The target is a bacterial helix-turn-helix type 11 domain-containing protein.

Target sequence: MELESSEKSSEKIQSLMRRNPLATIQEMATDLGVSTRAIEKQIAKLKEAGQITRIGPDKGGHWKVMASPKKI

Starting nanobody, numbered sequentially along the chain: QVQLQESGGGLVQPGGSLRLSCAASGRSASIYRDGWFRQAPGKGREFVASIGSITGSTDYTDSVKGRFTISRDNAKNTMYLQMNNLKPEDTATYYCARSDTGGLPYDPSKYDHWGQGTQVTVSS

Computed backbone of the complex, before any changes:
């Protein structure tokens, strides 16, 4: 309710990445029912917090969900 | 190609409840979004609710929030719409649909597969 939907969206993206490391931005947007821009903004936040990283190129790489933040 | 079949429609009094089912069969992408749309006579198709195949993320049109609940049983490849506190305004043909090519959930043009529809009538 308060910050719950933002945390739910962040956790859902990470859960999707764990299950489907090859998921594209478009596939994530489809599953979550939001725009690709909204997914990109959430990914930027997760990367900045050290919670996810991209392994390999934008096309053909995969997502890795980190066990702990790399930086604060 | 995926095939969708609705069931569970019927006649119900105002304030009553119905549960719609949408069974899917055939081949589909692994990541997709399922939705419910409805159409009253003389009107276009209206978005009702949608749910993501992996995360279970939901979205609802404002007029059904708090009364309708969309859910999925992935083992049965079946989506449900629990409709509580039904009102005469909910009377419509309800369609299930699946999008596996992307797009925003409220836009019917973004859904590639459709069921044949099931009638819900809410009348005194």

No experiment stands behind the structures or binding outcomes here; all are predictions.

Q: What is the predicted binding outcome of S28T+G52S+S57I?

A: Greatly impaired binding. In the starting binder, S57 of CDR2 lies against target K12 and L32 and hydrogen-bonds to the L32 backbone. Binder G52 grazes target D31, while binder S28 has no lasting contact. The variant cannot be placed reliably, so the responsible edit is unclear. The start remains the running best.

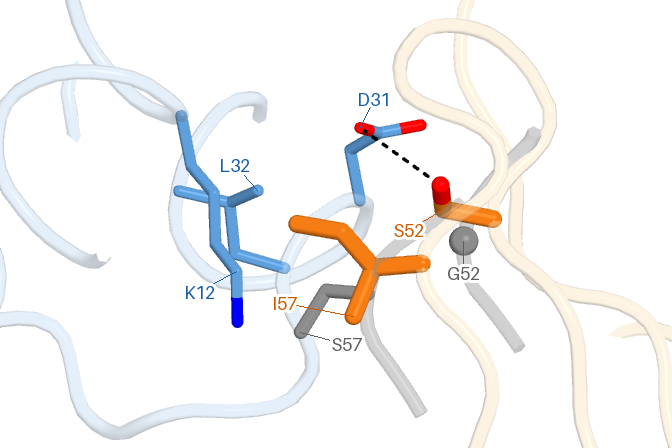
S57I and G52S near target K12, D31 and L32, with old side chains gray, new ones orange and target residues blue. Each close-up shows one of several predicted models, with close polar atoms joined by dashes; the discussion ignores those that don't recur across predictions.

Q: Is T55N+G103V+P105D predicted to bind more poorly than the running best?

A: Yes, far more poorly, and the edits are dropped. Binder T55 sits among target K12, L16, D31 and L32 and hydrogen-bonds to D31. In CDR3, G103 brushes target T30 and P105 rests on target G33. No dependable complex emerges afterwards, possibly because both loops are disturbed at once.

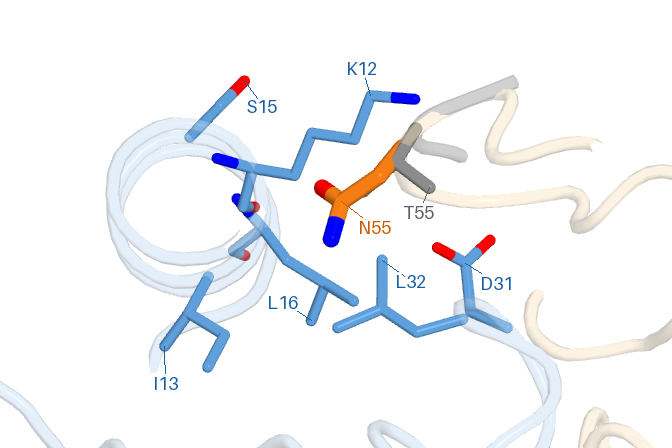
T55N laid onto the earlier pose, with target K12, I13, S15, L16, D31 and L32.

Q: So if I introduce I54Y+T55K, does predicted binding go down?

A: Yes, it drops steeply, and the start stays. Binder I54 meets target R19 and D31 through both packing and backbone hydrogen bonds. The variant's placement is uncertain, but tyrosine may be too bulky there, and lysine may be repelled by target K12 and R19.

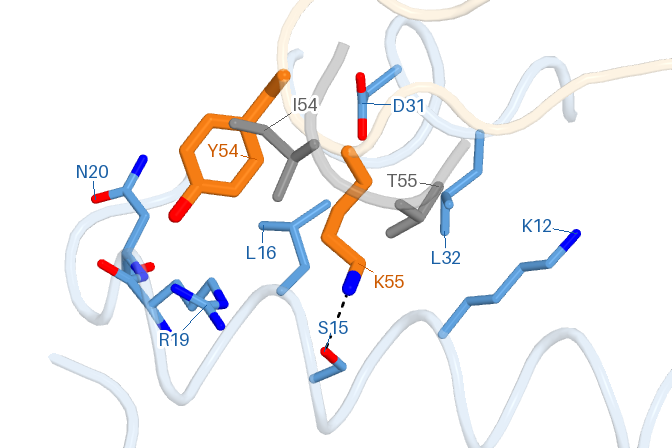
I54Y+T55K with target residues including K12, R19 and D31.

Q: How does T55I+S57T look for binding?

A: Promising: predicted binding improves, and this becomes the running best. Binder I55 gives up threonine's side-chain hydrogen bond to target D31, keeps the backbone one, and reaches target S15 and R19 as well as K12, L16 and L32. Binder T57 loses serine's bond to target L32, while binder R33 gains one to the target T30 backbone. Isoleucine plausibly suits this patch of leucines and long side-chain stems, though the step does not separate the edits.

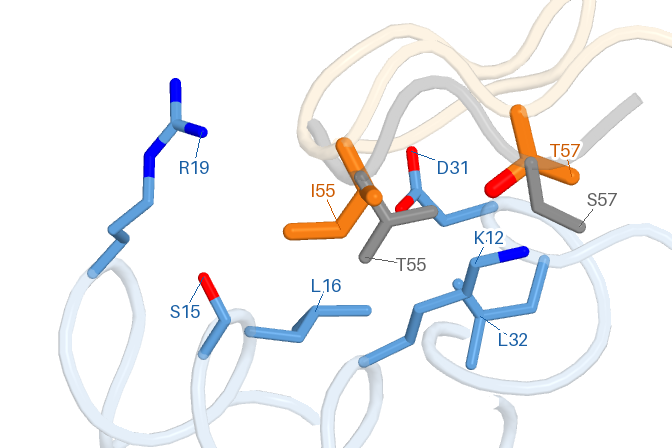
T55I+S57T with target K12, S15, L16, R19, D31 and L32.

Q: How would you characterise the binding outcome of I31L+Y32P?

A: Severely impaired in the prediction, so neither edit is kept. In CDR1, I31 nestles against target N20, E27 and D31, and Y32 skims target T30 and D31. The variant finds no convincing arrangement. Proline may distort the loop, or leucine's different branching may fit badly.

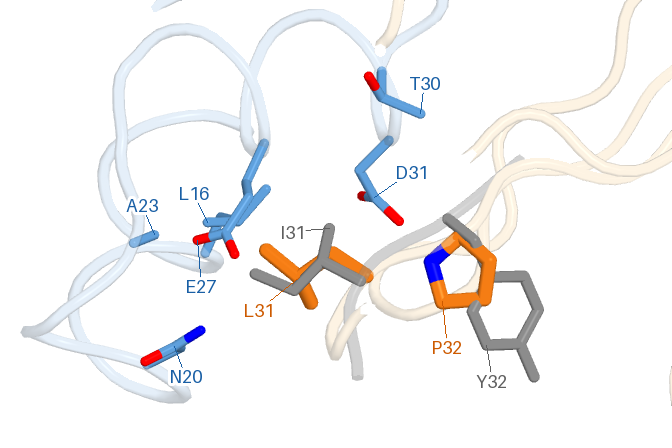
I31L+Y32P with target residues including N20, E27, T30 and D31.

Q: Is D100T+Y106F+D107S expected to be a poorer binder than the running best?

A: No, it is predicted to be a better one, and all three edits carry forward. The contacts explain little: binder position 100 only grazes target T30 before and after, and positions 106 and 107 make no sustained contact. Elsewhere, binder I54 gains packing against target L16. Removing negative charge might help near target E27 and D31, but that is conjecture.

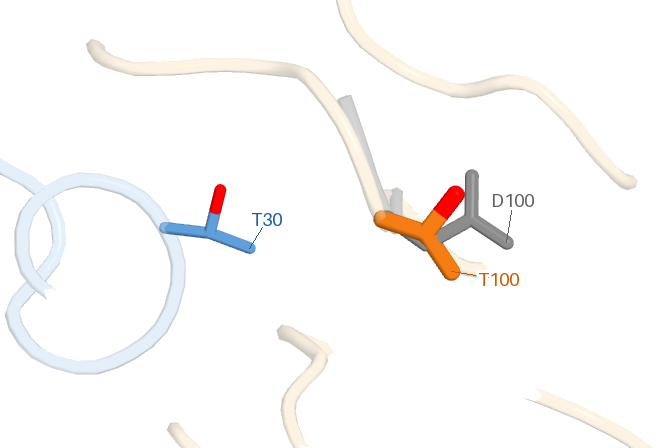
D100T beside target T30.

Q: If I introduce S53N, does modelled binding go down?

A: Yes, sharply, so serine stays. Binder S53 hydrogen-bonds to target D31 through its backbone, which asparagine could in principle also do. Yet this edit alone leaves no reliable binding mode, suggesting that the CDR2 turn has little room for a larger side chain.

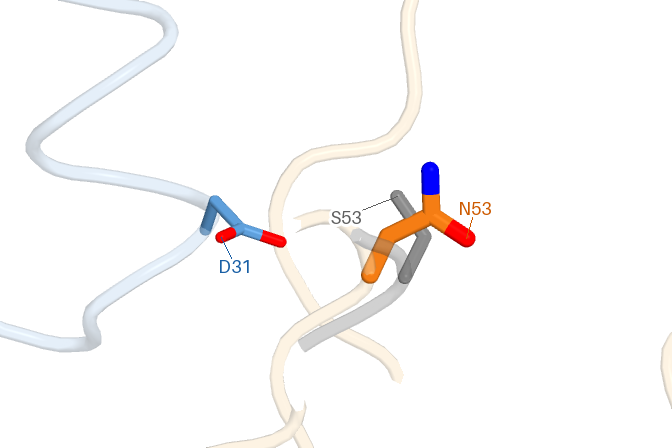
S53N laid onto the earlier pose, beside target D31.

Q: How does I31N+G103A look for binding?

A: Poor; predicted binding deteriorates greatly, and the pair is discarded. Binder I31 leans on target N20 and E27, while binder G103 lightly meets target A29, G33 and V34. Where the variant sits is unresolved. Losing a hydrophobic side chain or crowding the glycine's close approach could each be responsible.

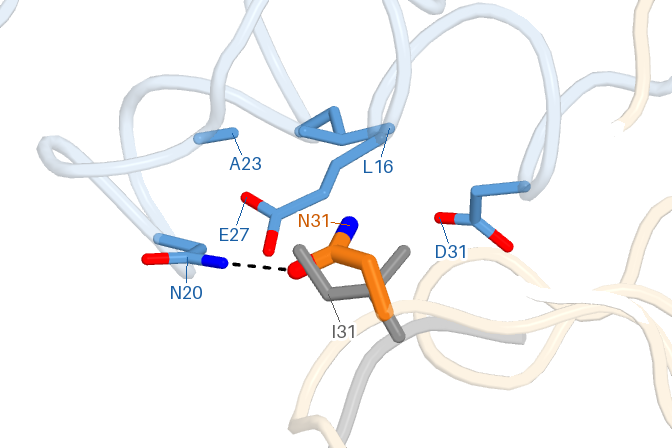
I31N with target L16, N20, A23, E27 and D31.

Q: What binding outcome is computed for L104V?

A: Essentially unchanged binding, so the running best keeps leucine. Binder L104 contacts target V34, whereas the shorter valine contacts target S35, and binder I55 picks up packing against target R19. One small contact seems able to replace another at this part of CDR3.

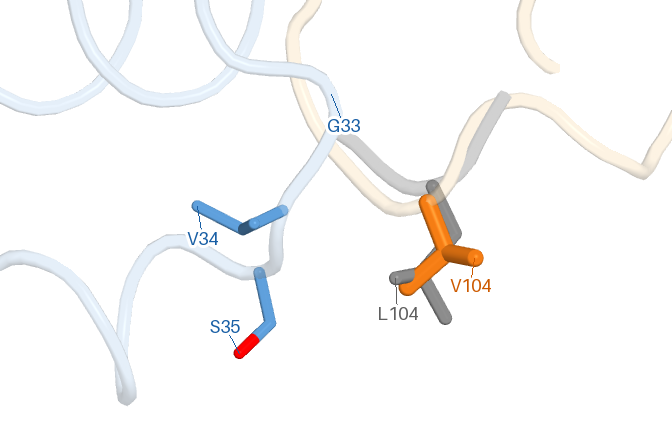
L104V with target G33, V34 and S35.

Q: Is R33L+D59H+L104I a poorer predicted binder than the running best?

A: Yes, much poorer, and it is set aside. In CDR1, R33 hydrogen-bonds to the backbone of target T30, D31 and L32 and lies against T30 and G33. Binder D59 grazes target G33, and binder L104 meets target V34. The variant has no trustworthy placement. Leucine cannot supply arginine's side-chain hydrogen bonds, a plausible cause that is not isolated here.

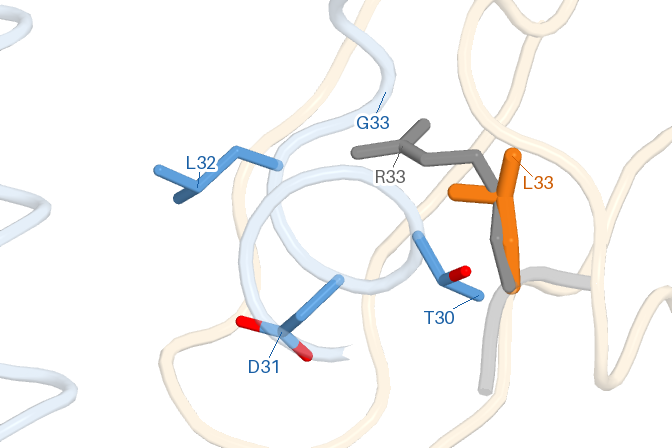
R33L with target T30, D31, L32 and G33.

Q: So with I31L+T57V, does predicted binding go down?

A: Yes, it falls a long way, and neither edit is retained. Binder L31 adds target L16, A23 and D31 to isoleucine's contacts with N20 and E27. Binder V57 sits more closely against target K12 and L32 than threonine does, and binder S53 gains a hydrogen bond to target D31. These gains do not explain the result; more contact need not mean a better fit.

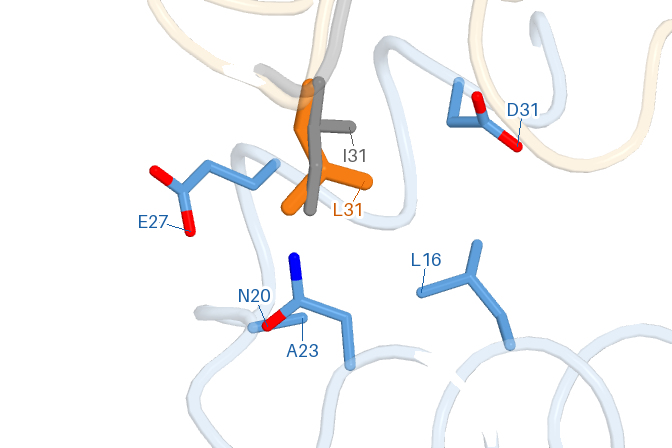
I31L with target L16, N20, A23, E27 and D31.

Q: How does I55N look for binding?

A: Unfavorable; computed binding weakens, so isoleucine stays. Binder N55 keeps the backbone bond to target D31 and the contact with L32. It adds hydrogen bonds to target D31 and the K12 backbone, but trades packing against S15 and L16 for K12. This lone edit suggests that covering the target's helix with a hydrophobic side chain is worth more than extra polar bonds.

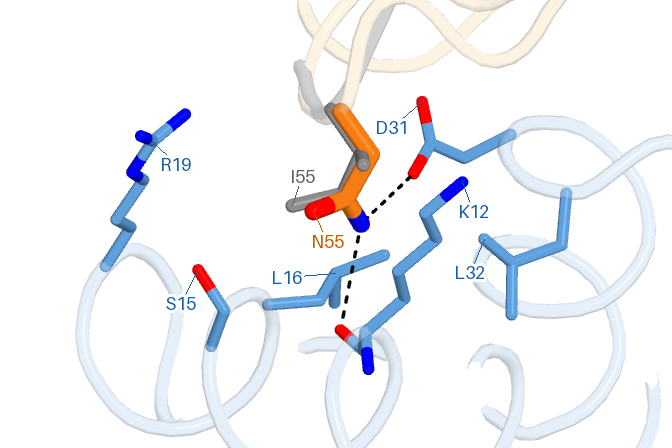
I55N with target K12, S15, L16, R19, D31 and L32.

Q: How would you characterise the binding outcome of S99Y?

A: Improved predicted binding, and the edit joins the running best. In CDR3, S99 scarcely reaches target T30, whereas tyrosine packs against it. Binder T100 gains a backbone hydrogen bond to target T30, while binder T101 loses its own to target Q26. Binder I55 now also contacts target D31, and binder T57 bonds to that residue's backbone. The ring may fill a gap and help both loops settle.

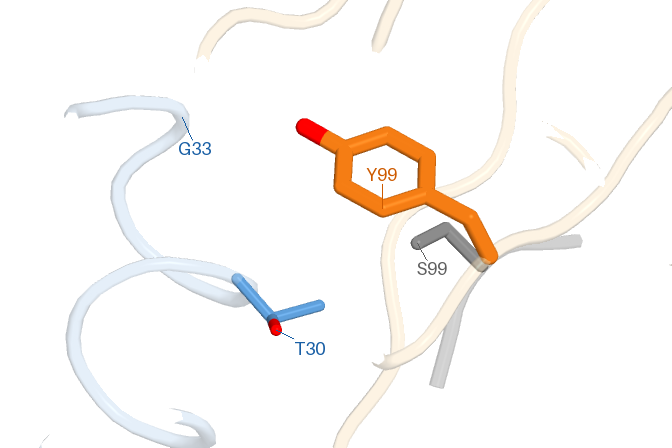
S99Y with target T30 and G33.

Q: Is R33L+I55S+P105H predicted to bind more poorly than the running best?

A: Yes, by a wide margin, and the edits are dropped. Binder R33 bonds to the target D31 backbone, binder I55 covers the patch around target L16 and L32, and binder P105 rests on target G33. No credible complex is modelled afterwards. With a contact residue changed in every loop, no single edit can be blamed.

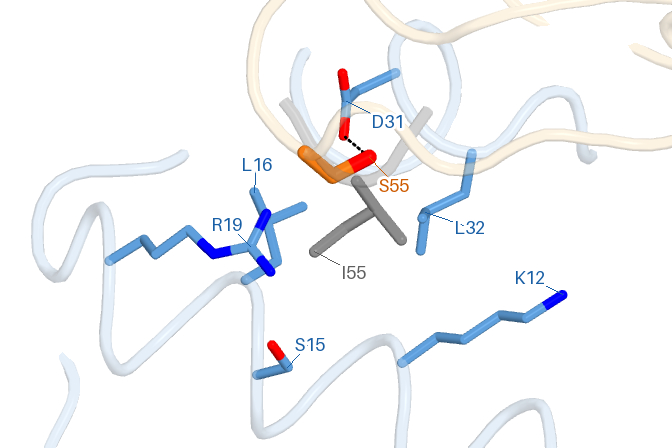
I55S with target K12, S15, L16, R19, D31 and L32.

Q: If I introduce G52D+I54T, does expected binding go down?

A: Yes, it drops heavily, leaving the running best unchanged. Binder G52 lies just within reach of target D31, and binder I54 presses against target L16, R19 and D31. The variant's position is uncertain. Aspartate may put like charges together, while threonine offers less hydrophobic surface.

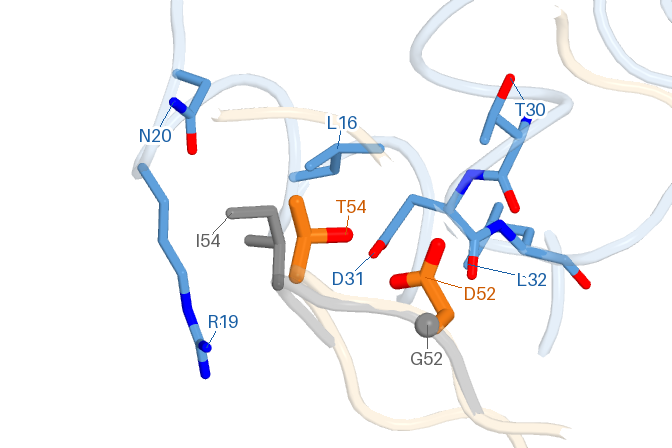
G52D+I54T laid onto the earlier pose, with target residues including L16, R19 and D31.

Q: How does T100R+L104F look for binding?

A: Unremarkable, with predicted binding about the same, so the pair is not adopted. Binder R100 preserves the backbone hydrogen bond to target T30, an interaction that needs no particular side chain. Binder F104 firms up leucine's glancing contact with target V34, without evident benefit.

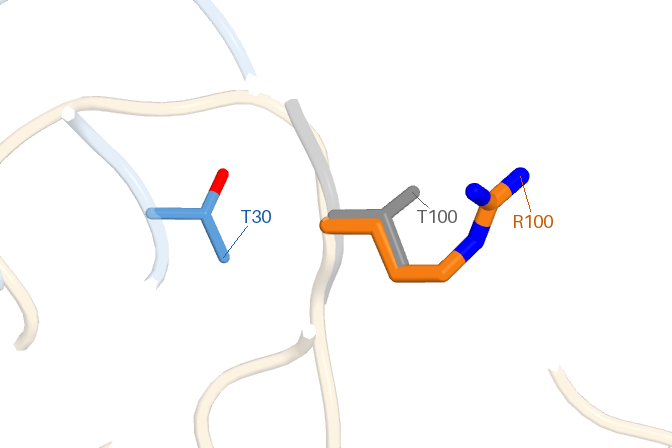
T100R beside target T30.

Q: What is the predicted binding outcome of I55N+T57N?

A: Impaired binding, and both edits are left behind. Binder N55 again gains hydrogen bonds to target K12 and D31 while losing packing against S15, L16, R19 and D31. Binder N57 touches target L32 but lacks threonine's contact with K12 and its bond to the D31 backbone. The decline agrees with I55N alone, so the effect of T57N is unclear.

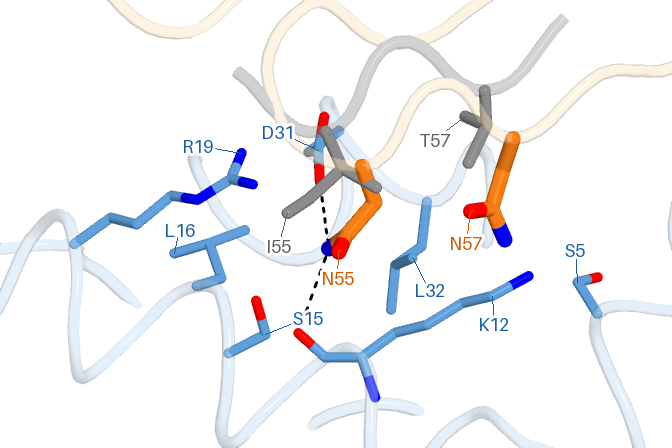
I55N+T57N with target residues including K12, L16, D31 and L32.

The best design overall carries T55I+S57T+S99Y+D100T+Y106F+D107S. It has a confidently modelled interface and is predicted to bind far better than the start.

Final sequence: QVQLQESGGGLVQPGGSLRLSCAASGRSASIYRDGWFRQAPGKGREFVASIGSIIGTTDYTDSVKGRFTISRDNAKNTMYLQMNNLKPEDTATYYCARYTTGGLPFSPSKYDHWGQGTQVTVSS

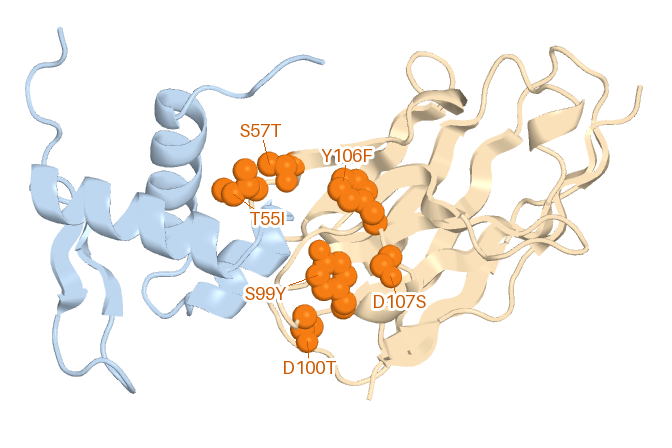
The final complex, with the target pale blue, the binder pale orange and side chains that differ from the start as orange spheres.

The predictions favor a binder that surrounds target D31 with backbone hydrogen bonds from CDR2 positions 53 to 55, while isoleucines at 54 and 55 cover the patch around target L16, R19 and L32. They favor keeping binder positions 52 and 53 small, with serine or threonine at 57. In CDR1, they support retaining I31 against target N20 and E27, and R33 for its bonding to the target backbone, although neither is edited alone.

In CDR3, they favor tyrosine at 99 against target T30. Binder T100 and G102 bond to that same residue through their backbones, binder G103 pairs with the target V34 backbone, and binder P105 covers target G33. Binder positions 100 and 104 appear to tolerate some variety.

The clearest things to avoid for predicted binding are asparagine at binder position 53 or 55. On the weaker evidence of combined edits, the predictions also disfavor new charges at 52 or 55, proline at 32, and replacing G103 or P105.